# A nanobody against a Chengkuizengella iron-sulfur cluster biosynthesis family protein

Our starting design was a 123-residue nanobody, modeled against an iron-sulfur cluster biosynthesis family protein from Chengkuizengella. It sat over a short helical stretch of the target, with all three CDR loops in contact.

The target sequence: MQITITESAKNELMNKVNTDQYYIKLAHDAEGCGCIMSGVAQLWIVDEKDEFDLESNSEPFSILYDSRHEVFFEQEMKLDYIPNKKSFSLSSKQQIYNASMNLYKK

The starting nanobody: QVQLVESGGGLVQAGGSLRLSCAASGSISIILYQGWYRQAPGKERELVAAIASDGFTKYADSVKGRFTISRDNAKNTVYLQMNSLKPEDTAVYYCNFGTLTTRGGTRYREKYWGKGTPVTVSS

Structure prediction before any mutation:
Amino acid sequence: MQITITESAKNELMNKVNTDQYYIKLAHDAEGCGCIMSGVAQLWIVDEKDEFDLESNSEPFSILYDSRHEVFFEQEMKLDYIPNKKSFSLSSKQQIYNASMNLYKK
Amino acid sequence: QVQLVESGGGLVQAGGSLRLSCAASGSISIILYQGWYRQAPGKERELVAAIASDGFTKYADSVKGRFTISRDNAKNTVYLQMNSLKPEDTAVYYCNFGTLTTRGGTRYREKYWGKGTPVTVSS
Repeated sequence: MQITITESAKNELMNKVNTDQYYIKLAHDAEGCGCIMSGVAQLWIVDEKDEFDLESNSEPFSILYDSRHEVFFEQEMKLDYIPNKKSFSLSSKQQIYNASMNLYKK
Repeated sequence: QVQLVESGGGLVQAGGSLRLSCAASGSISIILYQGWYRQAPGKERELVAAIASDGFTKYADSVKGRFTISRDNAKNTVYLQMNSLKPEDTAVYYCNFGTLTTRGGTRYREKYWGKGTPVTVSS
């Protein structure tokens, strides 16, 4: 899985997250809406890698993802930050996975 | 060595139903996910439906409400129930398994693809 991190997204992530201490994770999970059989893309700040977590191919730092959920994403995606919305966007050439993501500390 | 075998494809009238099956032969340690893809002539392969080992699912927008993915973990088999079929559903359908295998204390990620099963929906 390759994630292109835009300059805007990189700057925001480095401002908000100490990457020496924490990981950034792309999650596919319920947003608390009761959609048990489906999920949405989210960004998490996590202390450690879980058993199924893998590292994406991304610069300047890797983004974790759950290998069980790899099938829900595409192999090439872009992570952007939109300053006027104060939120991240995850997309590919084919689709938008989430147009407005916040960082959640887990 | 794992081999995936699809079955259940064929010719069906529009509005009809088909149930695809994909069974794994061989020894699988851990299944991470199972999915169905399709490829129509002149088009790129697309994800139709997927199920993760933790139970989360995803469907292509074009099949939501018509197709249902399910699995039998005891048989290492994934199914695709296709209802209300349309001519646009005509494609070769492929199953895909993502797995973890442990050999000599090392974990290996492996992806397996079936040979495909043709589905033709006539109007």

Numbering ran sequentially along each chain, without an antibody scheme. The binder's CDR2 gathered around target R68, H69, V71 and F72. In CDR1, L32 touched target F52, S67 and R68, while Y33 met target V71. In CDR3, L100 lay against target F52, and both R109 and K111 formed salt bridges with target E70.

All structures and binding verdicts here were computed rather than measured. Each candidate made one substitution in the current lead, the best binder up to that point.

## 1. D54A

The D54A variant was predicted to bind far less avidly than the starting design. Binder D54, in CDR2, had rested against target R68 and H69 and hydrogen-bonded to H69. With alanine, no reliable pose emerged, suggesting that those contacts outweighed any repulsion from nearby target D66.

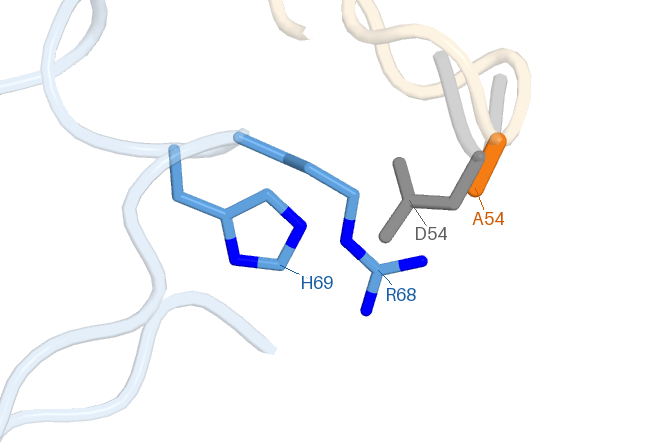
D54A overlaid on the earlier pose, with the old side chain gray, the new one orange, and target R68 and H69 blue. In every panel, a dashed line is a polar contact in that particular model; the text follows the consensus of the predictions, so the two can differ.

## 2. R109K

When R109K was modeled, the stability of the complex was essentially unaffected. In CDR3, lysine kept the salt bridge to target E70 and the contact with target L54. It added a hydrogen bond to target Y65, perhaps offset by binder L100 leaving target F52. The substitution was not kept.

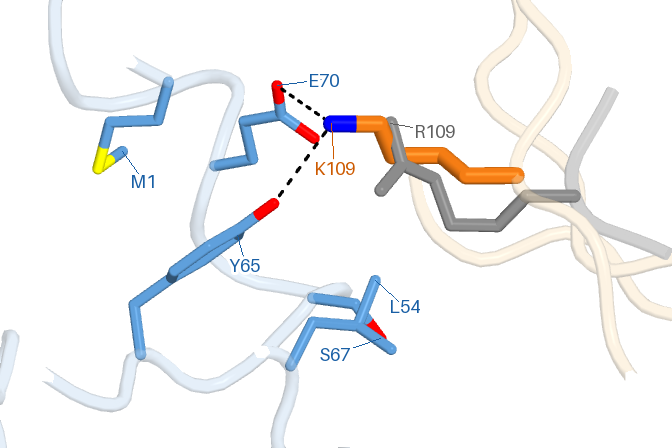
R109K with target L54, Y65 and E70.

## 3. G55D

The computed verdict on G55D was roughly affinity-neutral. Neither residue at this CDR2 position held a steady contact with the target. Binder T57 gained a backbone hydrogen bond to target S38 without evident benefit, and glycine stayed.

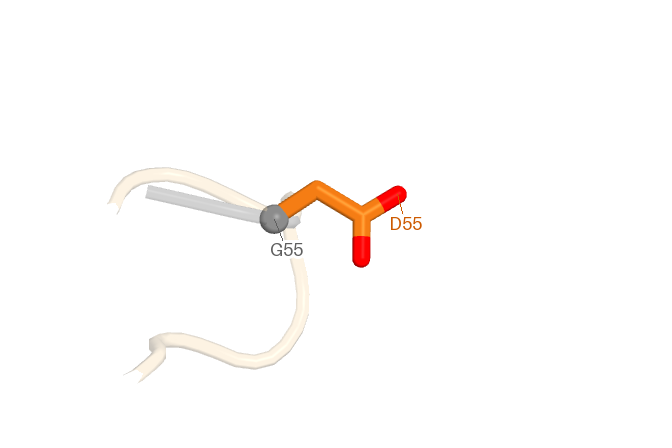
G55D, with no target residue close enough to draw.

## 4. L32F

After L32F, the modeled interface was plausibly far less stable. Leucine had fitted against target F52, S67 and R68, whereas the variant could not be placed with confidence. A rigid aromatic ring may have been too large for that space.

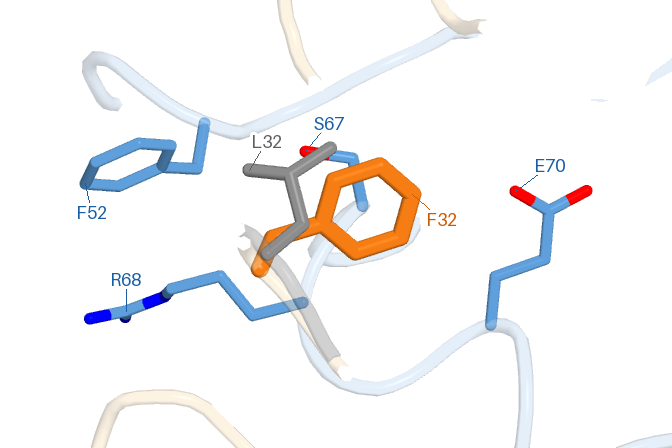
L32F overlaid on the earlier pose, near target F52, S67 and R68.

## 5. D54G

Introducing D54G sharply lowered the binder's predicted affinity. Glycine removed the side chain that had hydrogen-bonded to target H69, and the pose became uncertain. Added loop flexibility might have contributed, although alanine had also fared badly.

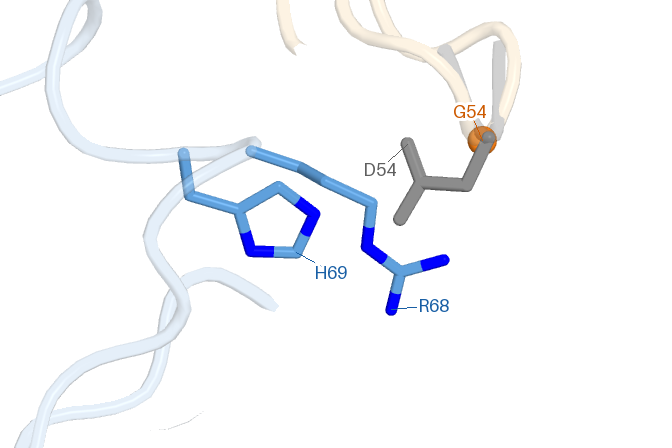
D54G overlaid on the earlier pose, near target R68 and H69.

## 6. A52V

The A52V variant was expected to bind much less avidly than the current lead. This CDR2 alanine had nestled against target R68 and F72. Valine gave no dependable pose, possibly because its two extra methyl groups crowded the helix.

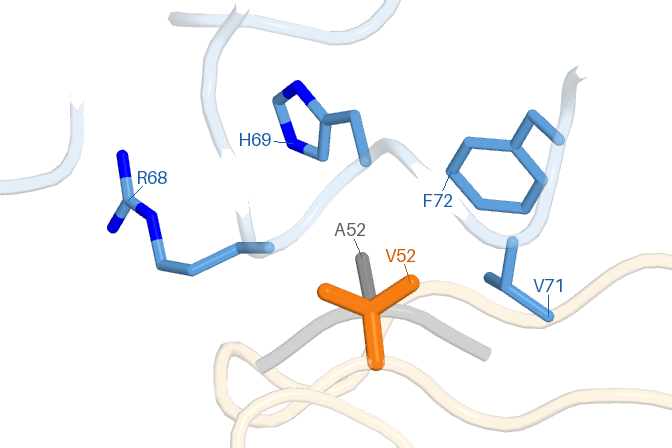
A52V with target R68, H69, V71 and F72.

## 7. A50M

When A50M was modeled, the complex was strongly destabilized. Binder A50, also in CDR2, had touched target V71 and F72. Methionine preserved the nonpolar character but left the placement unresolved, which suggested a shortage of room.

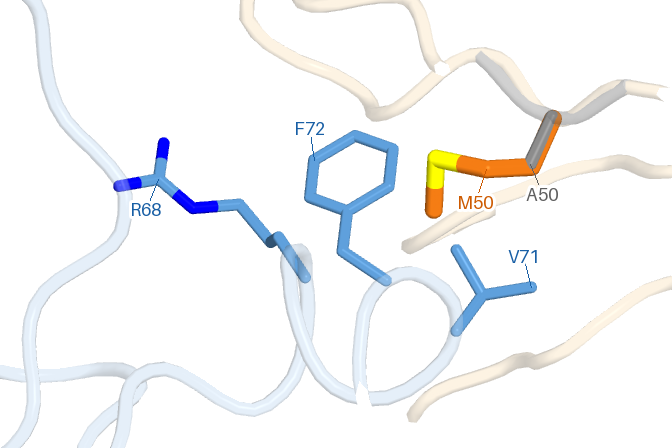
A50M overlaid on the earlier pose, near target R68, V71 and F72.

## 8. A50I

The prediction for A50I was strongly affinity-reducing. Alanine's fit against target V71 and F72 again gave way to an uncertain pose. A branched side chain apparently fitted no better than a flexible one.

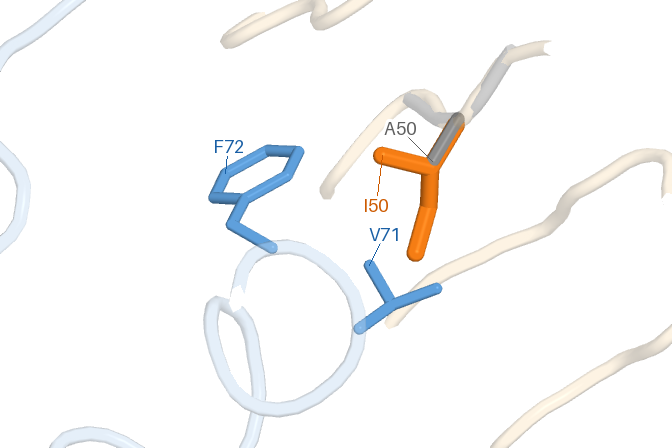
A50I overlaid on the earlier pose, near target V71 and F72.

## 9. D54S

With D54S, the predicted interface looked much less stable. Serine can form hydrogen bonds, yet no trustworthy pose appeared. The contacts with target R68 and H69 probably depended on aspartate's reach, its negative charge, or both.

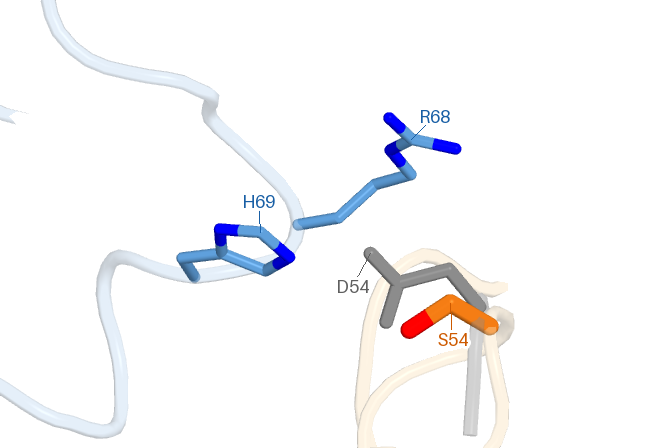
D54S overlaid on the earlier pose, near target R68 and H69.

## 10. F56K

Introducing F56K greatly reduced the computed affinity. This CDR2 phenylalanine had lain against target H28, H69 and F72, and with lysine the binder found no convincing position. Burying a charge among those rings was presumably costly.

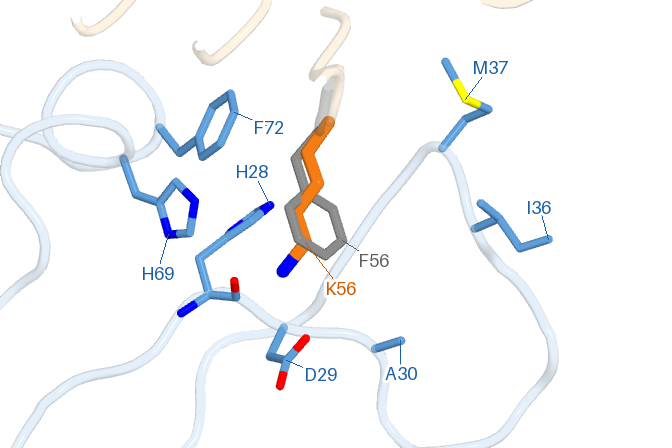
F56K overlaid on the earlier pose, near target H28, H69 and F72.

## 11. K111R

The K111R variant was predicted to bind more avidly than the starting design, and it became the current lead. Lysine had formed a salt bridge with target E70; arginine instead leaned on target Q75, while binder R109 gained packing against E70. That added packing may have more than repaid the lost salt bridge.

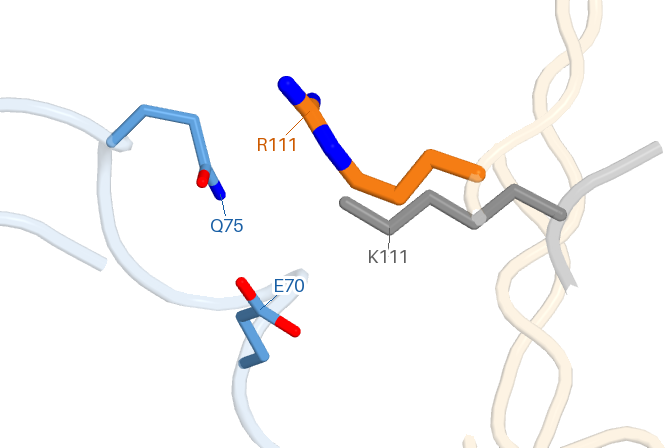
K111R with target E70 and Q75.

## 12. L32Y

When L32Y was modeled, the complex was severely destabilized. No reliable pose replaced leucine's fit against target F52, S67 and R68. Tyrosine thus echoed phenylalanine, strengthening the inference that this CDR1 site lacked room for a ring.

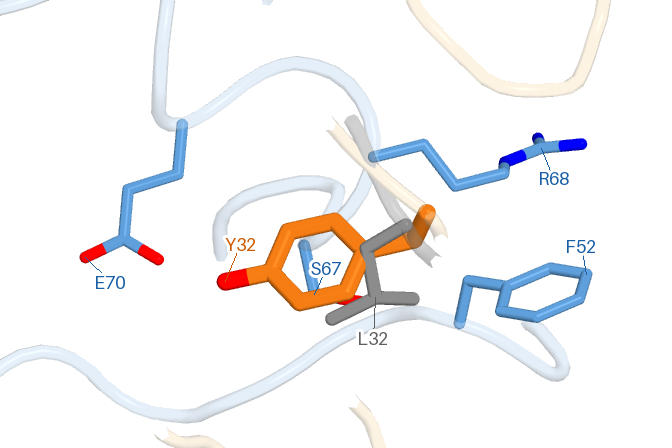
L32Y overlaid on the earlier pose, near target F52, S67 and R68.

## 13. A50F

A50F was computed to be strongly affinity-reducing. It put a large ring where alanine's methyl group had met target V71 and F72, and the pose was again uncertain. Excess bulk was the simplest explanation for methionine, isoleucine and phenylalanine alike.

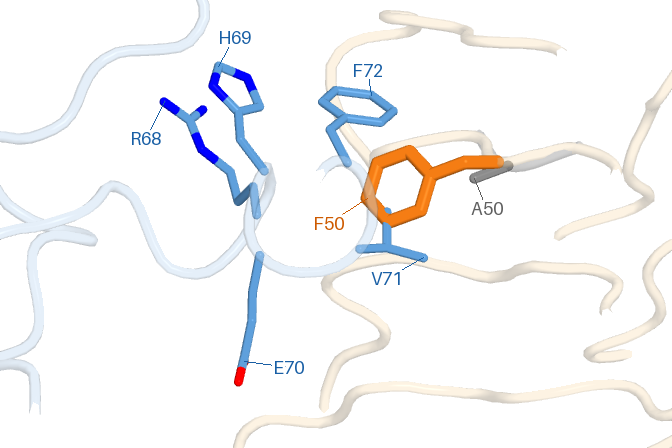
A50F overlaid on the earlier pose, near target V71 and F72.

## 14. A52V

After A52V, now alongside R111, the modeled interface was again far less stable. This time the contacts could be read: valine touched target F72 but lost target R68, and binder A50 lost F72. Binder Y33 gained a hydrogen bond to target E70, and binder D54 moved clear of target D66, but these did not compensate. Valine seemed to wedge CDR2 out of its close fit.

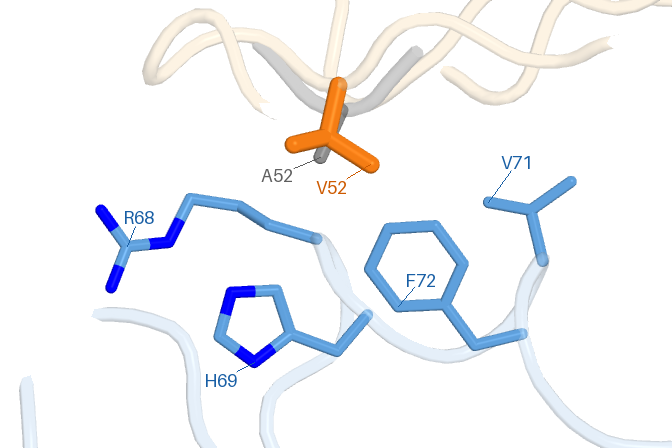
A52V with target R68, H69, V71 and F72.

## 15. F56N

Introducing F56N steeply lowered the predicted affinity. In the current lead, phenylalanine had covered target H69 and F72; asparagine yielded no settled pose. Since a neutral polar residue also fared badly, lysine's trouble probably went beyond charge to a loss of nonpolar packing.

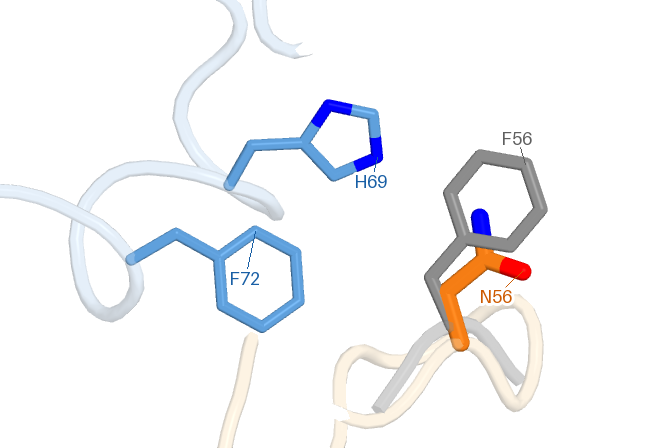
F56N overlaid on the earlier pose, near target H69 and F72.

## 16. K58E

The K58E variant was expected to bind far less avidly than the current lead. Binder K58, in CDR2, had lain along target F72 and hydrogen-bonded to its backbone. Glutamate reversed the charge and could not donate that bond, which may explain why no credible pose emerged.

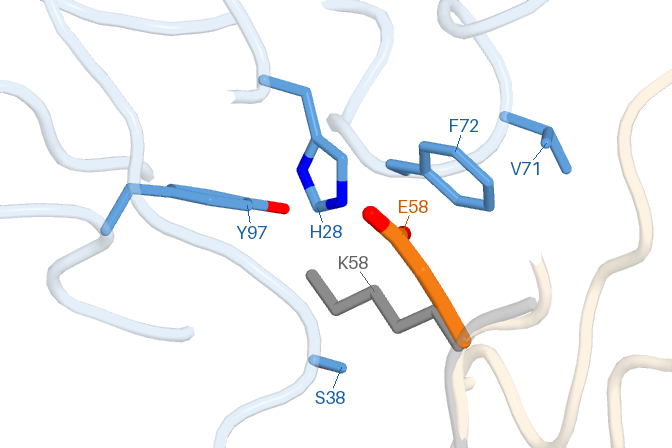
K58E overlaid on the earlier pose, near target V71, F72 and Y97.

## 17. F56M

When F56M was modeled, the complex was stabilized, and this candidate became the current lead. Methionine kept the contacts with target H69 and F72 and also reached target H28 and A30. Elsewhere, binder D54 no longer sat close to the like charge of target D66. Unlike lysine and asparagine, methionine was nonpolar, and it may have followed this surface better than a rigid ring.

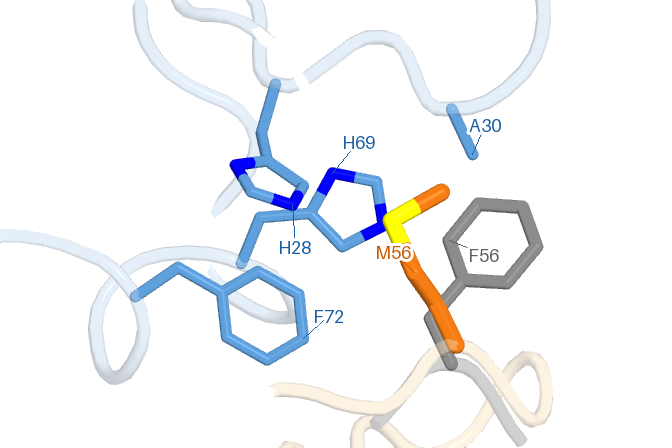
F56M with target H28, A30, H69 and F72.

## 18. R109T

The computed verdict on R109T was affinity-enhancing, and it was carried forward. Arginine had touched target L54 and formed a salt bridge with target E70. Threonine gave up both, but stayed against E70 and hydrogen-bonded to it. Binder R107 also gained a hydrogen bond to the backbone of target D53, so the shorter side chain may have let CDR3 settle in a way that arginine and lysine had not.

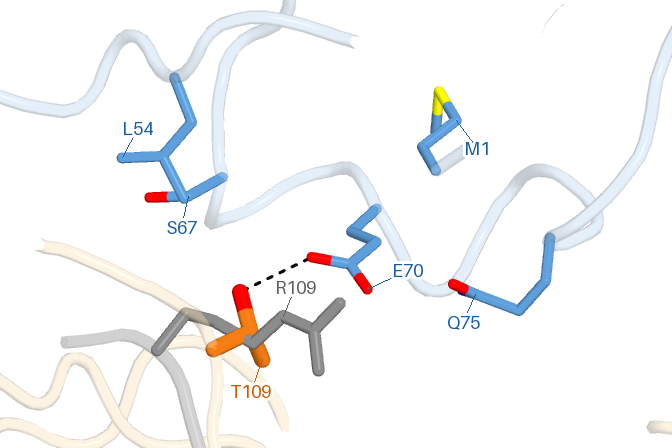
R109T with target L54, S67 and E70.

## 19. T101V

After T101V, the modeled interface was plausibly as stable as before. Neither side chain at this CDR3 position engaged the target steadily. Binder Y33 gained packing and a hydrogen bond with target E70, but no clear advantage followed, and threonine stayed.

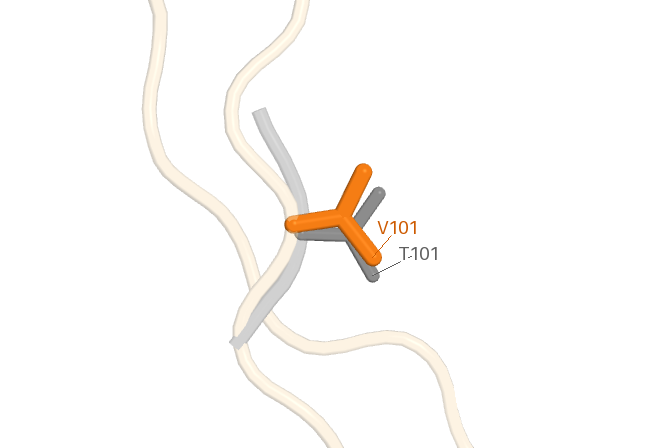
T101V, with no target residue close enough to draw.

## What the predictions favored

The best design combined F56M, R109T and K111R, and it was predicted to bind far better than the start, with a confidently modeled interface.

Its sequence: QVQLVESGGGLVQAGGSLRLSCAASGSISIILYQGWYRQAPGKERELVAAIASDGMTKYADSVKGRFTISRDNAKNTVYLQMNSLKPEDTAVYYCNFGTLTTRGGTRYTERYWGKGTPVTVSS

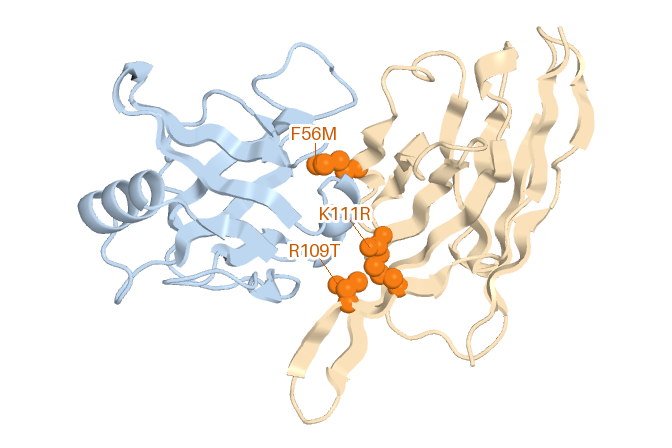
The final complex, with the target pale blue, the binder pale orange, and side chains that differ from the start as orange spheres.

Some contacts did not last. In the final model, binder M56 no longer reached target A30, binder R111 held no steady contact, and binder D54 was back near target D66. The explanations resting on those details therefore remained tentative.

So what did this target want from a binder? The predictions favored a closely fitting CDR2 around target R68 to F72. On the binder, that meant small alanines at 50 and 52, aspartate at 54 to bond with target H69, and lysine at 58 to bond with the backbone of target F72. Position 56 called for a nonpolar side chain, with methionine preferred to phenylalanine. In CDR1, leucine was favored at 32, beside Y33, which was never varied.

CDR3 left more room for change. The predictions favored arginine at 111 and a short hydrogen-bonding threonine at 109, facing target E70. With these, binder L100 lay against target F52 and L54, and binder R107 bonded to the backbone of target E51 and D53. Salt bridges to E70 appeared dispensable.

The binder substitutions to avoid, by these predictions, were added bulk at 50 or 52, aromatic rings at 32, small neutral residues at 54, polar or charged residues at 56, and charge reversal at 58.